Minibinder substitutions against a bacterial DUF2442 domain-containing protein

The target was a bacterial DUF2442 domain-containing protein.

Target sequence: MSTSAANDLRANTAATTILVTDDVLHVVLADGRELSVPLVWFPRLLAGTAAQRANWRLIGGGVGVHWPDLDEDVSVAGLLRGMRAPT

Starting binder: SKLGEIILRIFYEKYGVFDKDLYEEALELARNMDDPELAAAFYDFMSYLKEDKPEIFKKVYKEAEKEFAAQ

Predicted structure:
């Protein structure tokens, strides 16, 4: 087993674009999928202003997203894990 | 990168900077730095920690170097 499997998953599931609405966190992945999760899952984002919510950056090449004004981090792996049934 | 793995662990375990899911993703980057794309992603992650948490980063780096040197 080579390390390319881990790289393939990251390349396909890396975040590229974020949009925060009043109710929803939208995340666009490198493979074109879009994730929509309830904003209430992220109290710091929920409490932020529109400007603070819009001020995000990709981290680790898109494995995660950081909001400096709110000191909030969200990982793509964490979003996907939270959206699937528990094992 | 053994030093990188120690840095991430201290950030996660001692300082609570990010959650387990983000820690595990960053750890995979640190473990696969022979891949240039993953190495670049790891250094981008380190840059984020250094820029966003500069005082914690300084403390963590010093602690990690001490632990690494003791091995």
């Amino acid at each position: 087993m080579s390390t390319s499997a881990a790289n393939d998953l990251r390349a396909n599931t890396a975040a590229t674009t974020i949009l925060v609405t009043d109710d929803v966190l939208h995340v666009v992945l490198a493979d074109g999928r879009e994730l929509s999760v309830p904003l209430v899952w992220f109290p710091r984002l929920l409490a932020g202003t529109a400007a603070q919510r819009a001020n995000w950056r990709l981290i680790g090449g898109g494995v995660g997203v950081h909001w400096p004004d709110l000191d909030e981090d969200v990982s793509v792996a964490g979003l996907l894990r939270g959206m699937r049934a528990p094992t | 990168s053994k030093l990188g793995e120690i840095i991430l662990r201290i950030f996660y375990e001692k300082y609570g900077v990010f959650d387990k899911d983000l820690y595990e993703e960053a750890l995979e980057l640190a473990r696969n730095m022979d891949d240039p794309e993953l190495a670049a992603a790891f250094y981008d992650f380190m840059s984020y920690l250094k820029e966003d948490k500069p005082e914690i980063f300084k403390k963590v780096y010093k602690e990690a170097e001490k632990e690494f040197a003791a091995q």

All structures and binding changes here were computed predictions, not experimental observations.

The first candidate was Tyr48Gln+Lys53Gln. In binder helix 3, Tyr48 lay against target Ile59 and His66 and hydrogen-bonded to Asp73, while loop residue Lys53 paired with target Asp71. Binding-wise, the variant was predicted to be severely impaired, so the starting design remained the template, the best design so far. No reliable complex emerged. Glutamine offers neither a ring nor a charge, and either loss could have mattered.

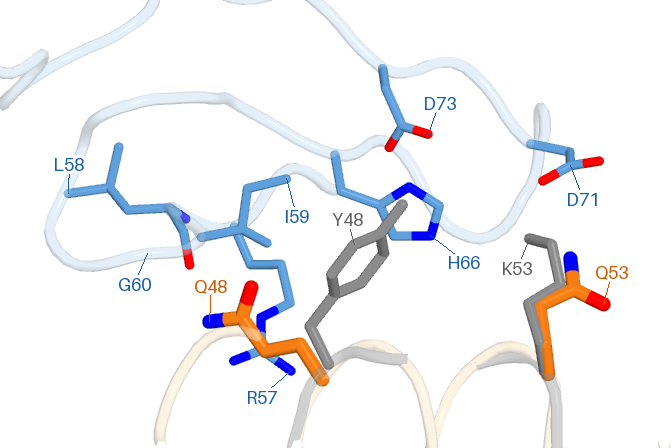
Tyr48Gln+Lys53Gln overlaid on the earlier pose near target Ile59, His66, Asp71 and Asp73, with old side chains gray, new ones orange and target residues blue. In every panel, a dashed line is a polar contact in that particular model; some don't hold up in repeat predictions, and the text doesn't count them.

Asp21Tyr changed a helix 2 residue that touched target Gly78 and formed a salt bridge with Arg81. Given this substitution, the binder was expected to bind better, and it became the template. The tyrosine lay across target Ala77, Gly78, Arg81 and Met83, and binder Asp19 also reached Met83. Covering this partly nonpolar patch was probably worth more than the salt bridge.

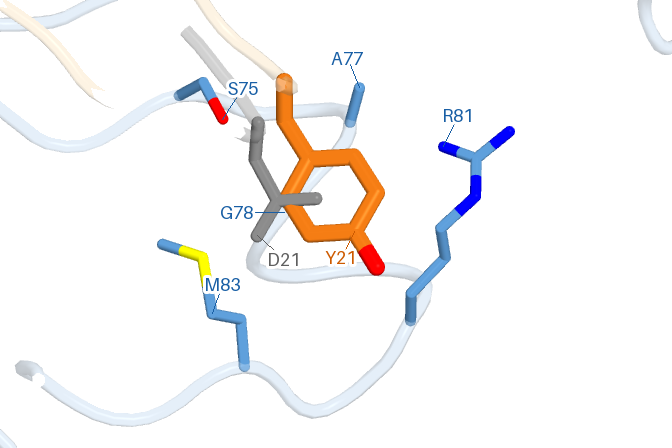
Asp21Tyr beside target Ala77, Gly78, Arg81 and Met83.

Ala41Gln+Tyr48Ser altered helix 3, where the alanine touched target Gly60 and the tyrosine met Ile59, His66 and Asp73. Predicted affinity trailed the template's by a wide margin, and the binder could not be placed with confidence. Both candidates lacking Tyr48 had fared badly, suggesting that its ring mattered, though neither changed it alone.

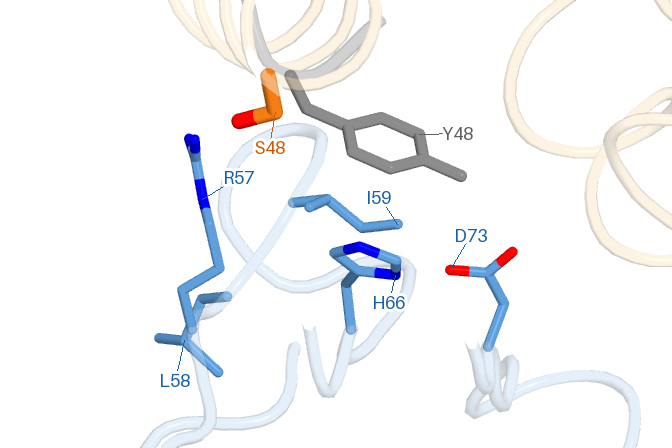
Tyr48Ser overlaid on the earlier pose near target Ile59, His66 and Asp73.

Val17Asn+Glu28Asp involved a loop valine that grazed target Asp73 and a helix 2 glutamate with no lasting contact. Modelled binding was essentially unchanged, and the template stayed. Asn17 still grazed Asp73, Asp28 formed a salt bridge with target Arg10, and binder Asp35 gained a hydrogen bond to target Asn7. These polar contacts may have barely repaid the cost of displacing water.

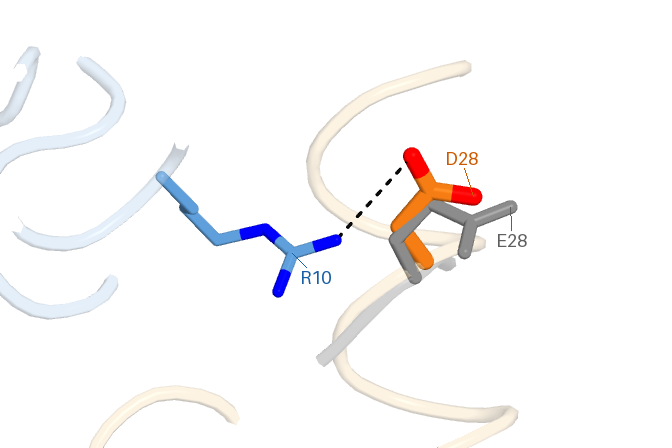
Glu28Asp beside target Arg10.

Glu25Ile replaced a helix 2 residue resting on target Val63 and Ala77. With isoleucine there, the binder was predicted to bind worse. Ile25 kept both partners, and binder Glu28 gained hydrogen bonds to target Ser4 and Ala5, but binder Leu22 and Leu29 lost contact with target Val63 and Gly60, respectively. The branched side chain may have disturbed its neighbours' packing.

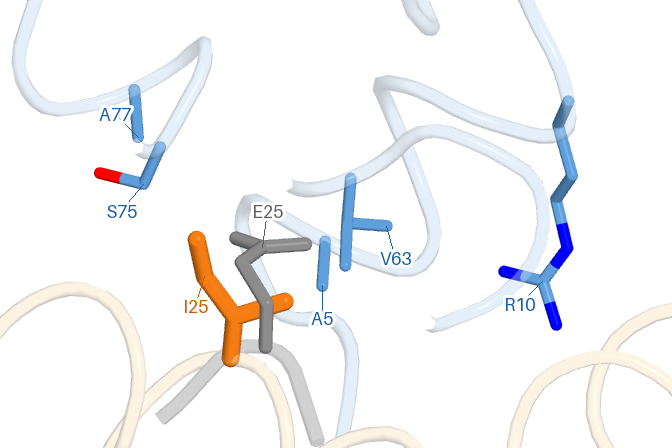
Glu25Ile beside target Val63 and Ala77.

Glu37Lys+Asp52Pro changed helix 3. Glu37 had no stable partner in the template, while Asp52 hydrogen-bonded to target His66 and sat near the similarly charged Asp71. Computed affinity fell far below the template's, with no dependable bound arrangement. Proline may have distorted the helix, although the charge reversal could also have contributed.

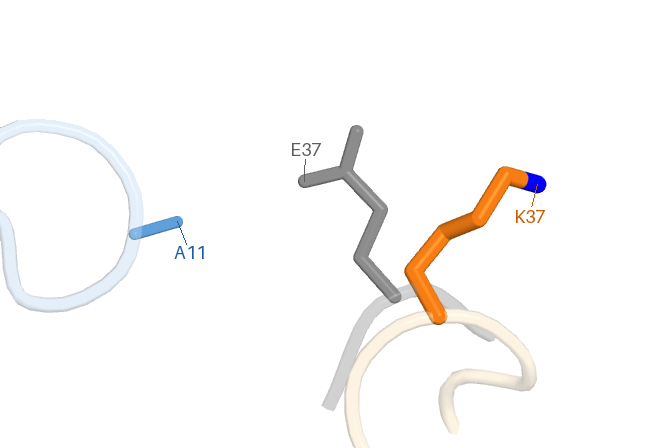
Glu37Lys overlaid on the earlier pose near target Ala11.

Asp19Val+Phe45Met replaced a loop aspartate touching target Met83 and a helix 3 ring lying on target Ile59 and Gly60. Binding was impaired in the prediction. Val19 only brushed target Asp73, Met45 kept Gly60 but lost Ile59, and binder Leu22 came away from target Ser75. The lost packing probably outweighed a new hydrogen bond from binder Tyr48 to target His66.

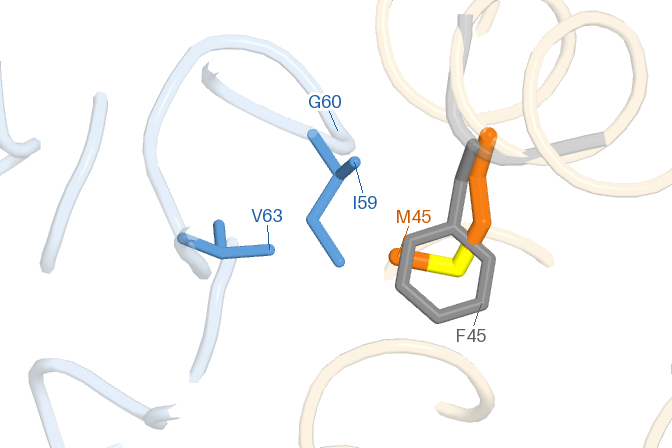
Phe45Met beside target Ile59, Gly60 and Val63.

Ala41Pro+Asp52Glu changed the helix 3 residues touching target Gly60 and His66, respectively. Given this pair, the binder was expected to bind much as before, and neither was kept. Pro41 skimmed target Gly60 and Gly61. Glu52 contacted target His66 and Pro68 and formed a salt bridge with Arg57, while binder Asp44 lost its own bridge to that arginine. Gains and losses may have cancelled.

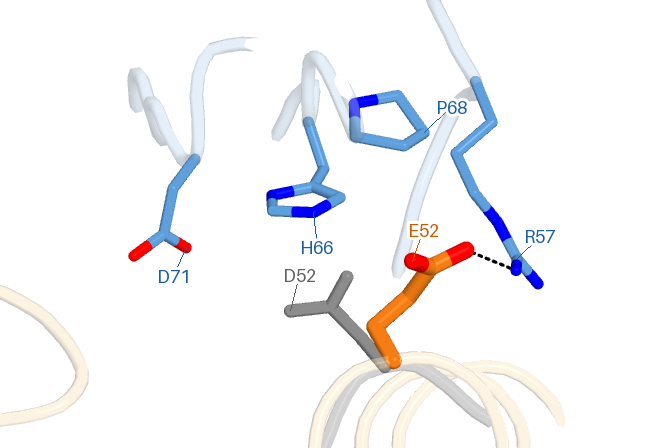
Asp52Glu beside target Arg57, His66 and Pro68.

Asp52His removed the acid that bonded to target His66 and lay near Asp71. Its predicted affinity was far below the template's. Yet His52 touched and hydrogen-bonded to both target residues, and the close pairing of negative charges was gone. The contacts did not explain this result.

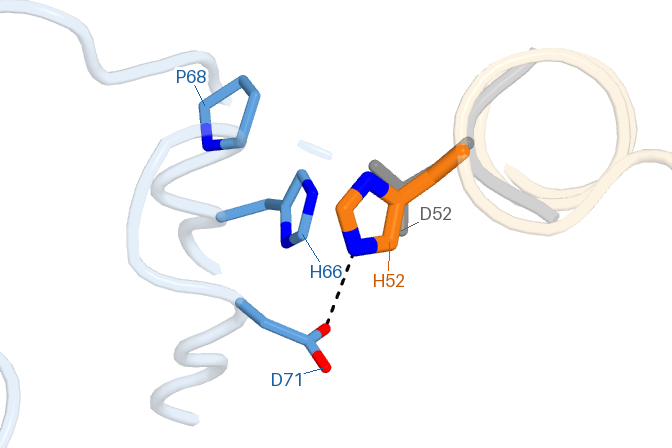
Asp52His beside target His66, Pro68 and Asp71.

Phe18Lys+Asp52Glu replaced a loop phenylalanine with no persistent contact and lengthened the acid beside target His66. Binding-wise, the variant was predicted to be improved, and it became the template. Lys18 formed a salt bridge with target Glu72 and a hydrogen bond to the Asp71 backbone, despite lying near positive Arg44. Glu52 kept the bond to His66, binder Asp19 gained hydrogen bonds to target Ser75, and binder Lys53 lost its bridge to Asp71. The lysine's reach into an acidic patch was a plausible cause, but neither substitution was tested alone.

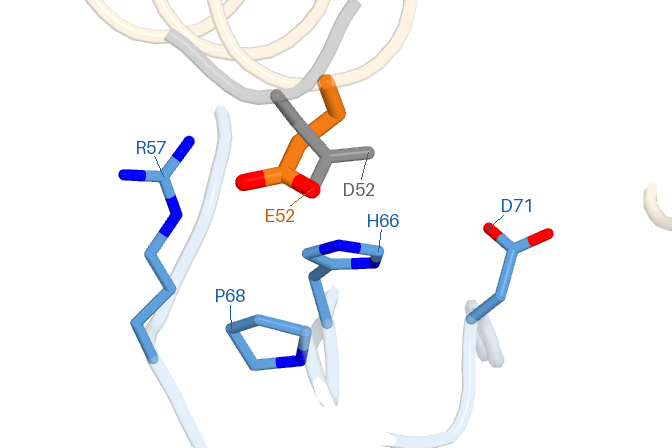
Asp52Glu among target Arg57, His66, Pro68 and Asp71.

Ala26Gly+Leu38Thr+Pro54Ser spanned helices 2, 3 and 4. Of the old residues, only Leu38 consistently touched the target, at Arg10. With these substitutions the binder was expected to bind better, and all three entered the template. Thr38 hydrogen-bonded to target Asn7, while Gly26 and Ser54 stayed off the interface. Binder Phe45 gained contact with target Val63, and binder Glu52 paired with target Arg57. The helices may have settled differently, though no single substitution could be credited.

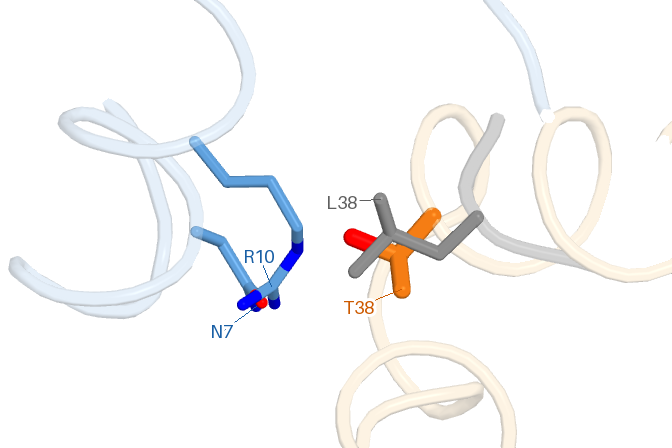
Leu38Thr beside target Asn7 and Arg10.

Next came Leu22Lys+Glu25Met+Asp44Ile. In helix 2, Leu22 sat on target Ile59, Val63 and Ser75, and Glu25 on Val63 and Ala77. In helix 3, Asp44 hydrogen-bonded to the backbone of target Gly60 and Gly61. Predicted affinity trailed the template's badly, and no convincing complex formed. Likely liabilities were a lysine charge in a hydrophobic patch and an isoleucine side chain unable to hydrogen-bond.

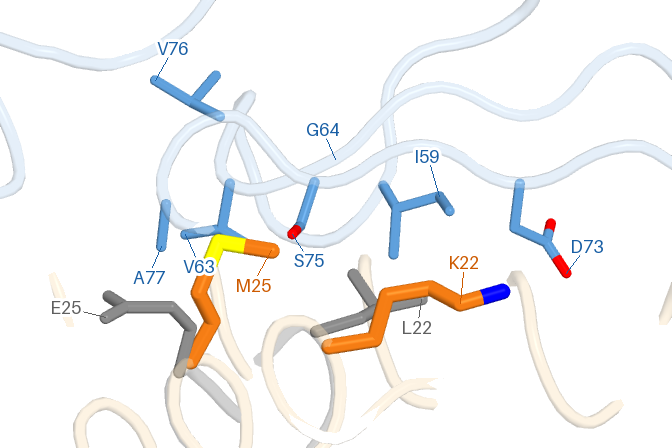
Leu22Lys+Glu25Met overlaid on the earlier pose near target Ile59, Val63, Ser75 and Ala77.

Lys20Gln+Glu25Asn+Lys53Glu altered a helix 2 lysine grazing target Met83, the glutamate on target Val63 and Ala77, and the loop lysine that by then bridged target Asp71 and Asp73. Modelled binding was greatly impaired. The binder shifted, Gln20 and Glu53 held no lasting contacts, Asn25 met target Leu9 and Val63, and binder Glu52 lost target Arg57. Repulsion between Glu53 and the target aspartates probably contributed.

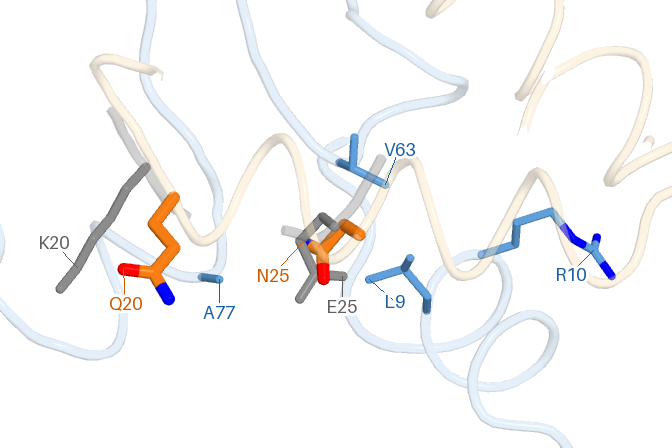
Lys20Gln+Glu25Asn with target Leu9, Arg10, Val63 and Ala77.

Thr38Asp+Lys53Phe replaced the threonine bonded to target Asn7 and the lysine paired with target Asp71 and Asp73. Given both, the binder was predicted to bind far worse, and its position became uncertain. Every candidate that removed Lys53 had suffered, consistent with a need for positive charge there, although each carried other substitutions.

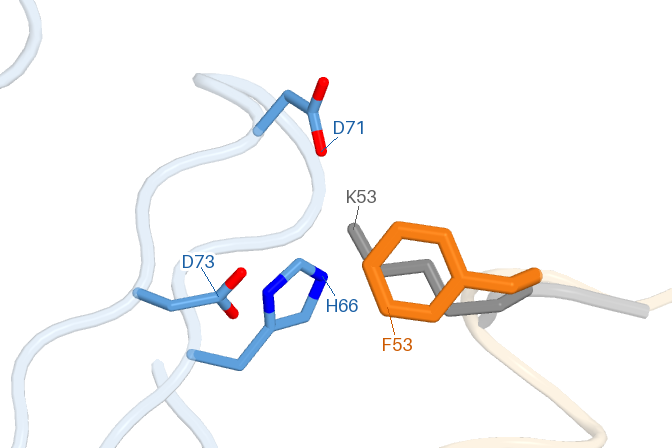
Lys53Phe overlaid on the earlier pose near target His66, Asp71 and Asp73.

Asp44Tyr changed only the helix 3 aspartate bonded to the backbone of target Gly60 and Gly61. The computed affinity fell far short of the template's. Tyr44 kept a bond to Gly61 and reached target Arg10 and Val63, but the binder moved, separating its Leu22, Leu29 and Glu51 from target Val63, Arg10 and Arg57, respectively. The ring was probably too bulky for the original fit against this glycine loop.

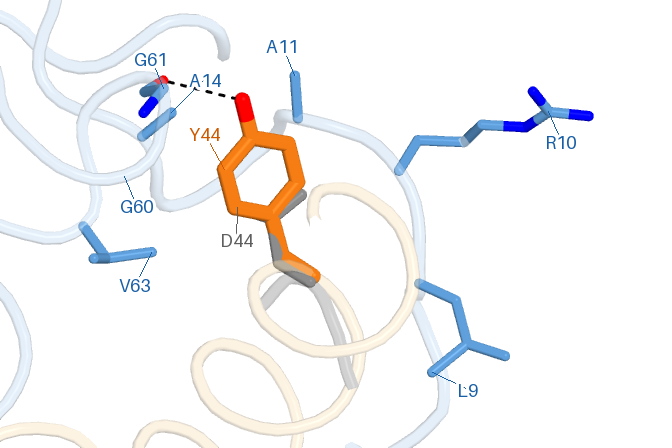
Asp44Tyr near target Arg10, Gly60, Gly61 and Val63, with the old binder overlaid on the new pose.

Leu29Trp+Asp34Leu+Asp35Leu changed a helix 2 leucine touching target Arg10 and two loop aspartates, of which only Asp35 met the target, at Asn7. Predicted binding was heavily impaired. Trp29 lay on target Gly60 and Val63, both of which binder Phe45 lost, and Leu35 merely brushed target Thr3. Binder Glu25 also lost target Ala77. Tryptophan may have crowded out Phe45, though the loop substitutions could have shared the blame.

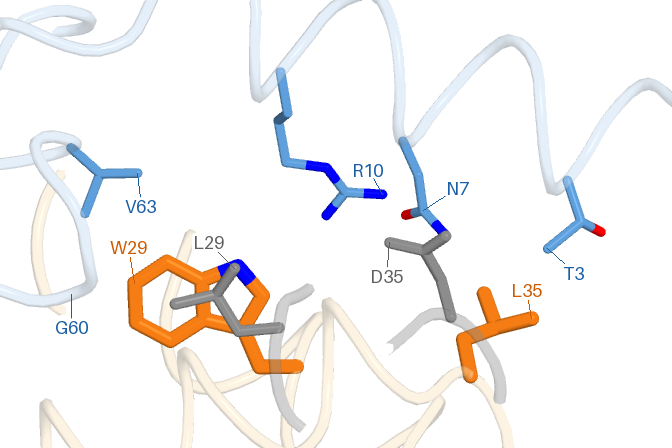
Leu29Trp+Asp35Leu with target Thr3, Asn7, Arg10, Gly60 and Val63.

Glu51Gln neutralised a helix 3 residue that formed a salt bridge with target Arg57. With glutamine there, the binder was expected to bind about equally well, and the template was retained. Gln51 hydrogen-bonded to Arg57, which lost binder Glu52 but gained a salt bridge with binder Asp44. The nearby acids seemed able to cover for one another.

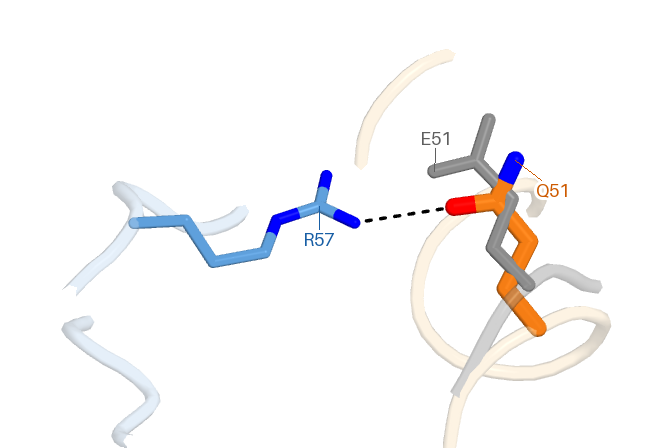
Glu51Gln beside target Arg57.

The best design overall carried Phe18Lys+Asp21Tyr+Ala26Gly+Leu38Thr+Asp52Glu+Pro54Ser. It had a confidently modelled interface and was predicted to bind far better than the starting binder.

Final binder: SKLGEIILRIFYEKYGVKDKYLYEEGLELARNMDDPETAAAFYDFMSYLKEEKSEIFKKVYKEAEKEFAAQ

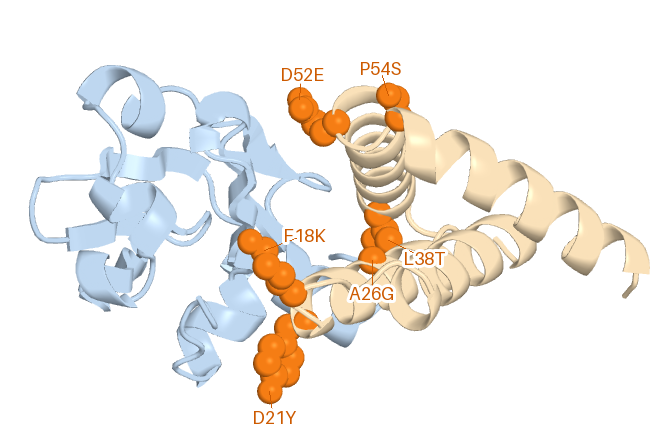
The final complex, with the target pale blue, the binder pale orange and side chains that differ from the start as orange spheres.

The predictions favored a hydrophobic centre, with binder Leu22, Phe45 and Tyr48 gathered around target Ile59, and a tyrosine at binder position 21 covering target Ala77, Gly78, Arg81 and Met83. That tyrosine was the only gain traced to a single substitution. Around this centre, they favored lysines at binder positions 18 and 53 facing target Asp71, Glu72 and Asp73, and a small hydrogen-bond acceptor at 44 against the target's glycine loop. Glutamate at 52, beside target Arg57 and His66, and threonine at 38, beside target Asn7, belonged to favorable combinations, while position 51 accepted glutamate or glutamine.

The predictions disfavored isoleucine at binder position 25, tyrosine at 44 and histidine at 52. Less directly, they argued against removing the rings at 45 and 48 or the charge at 53, and against adding charge at 22 or bulk at 29.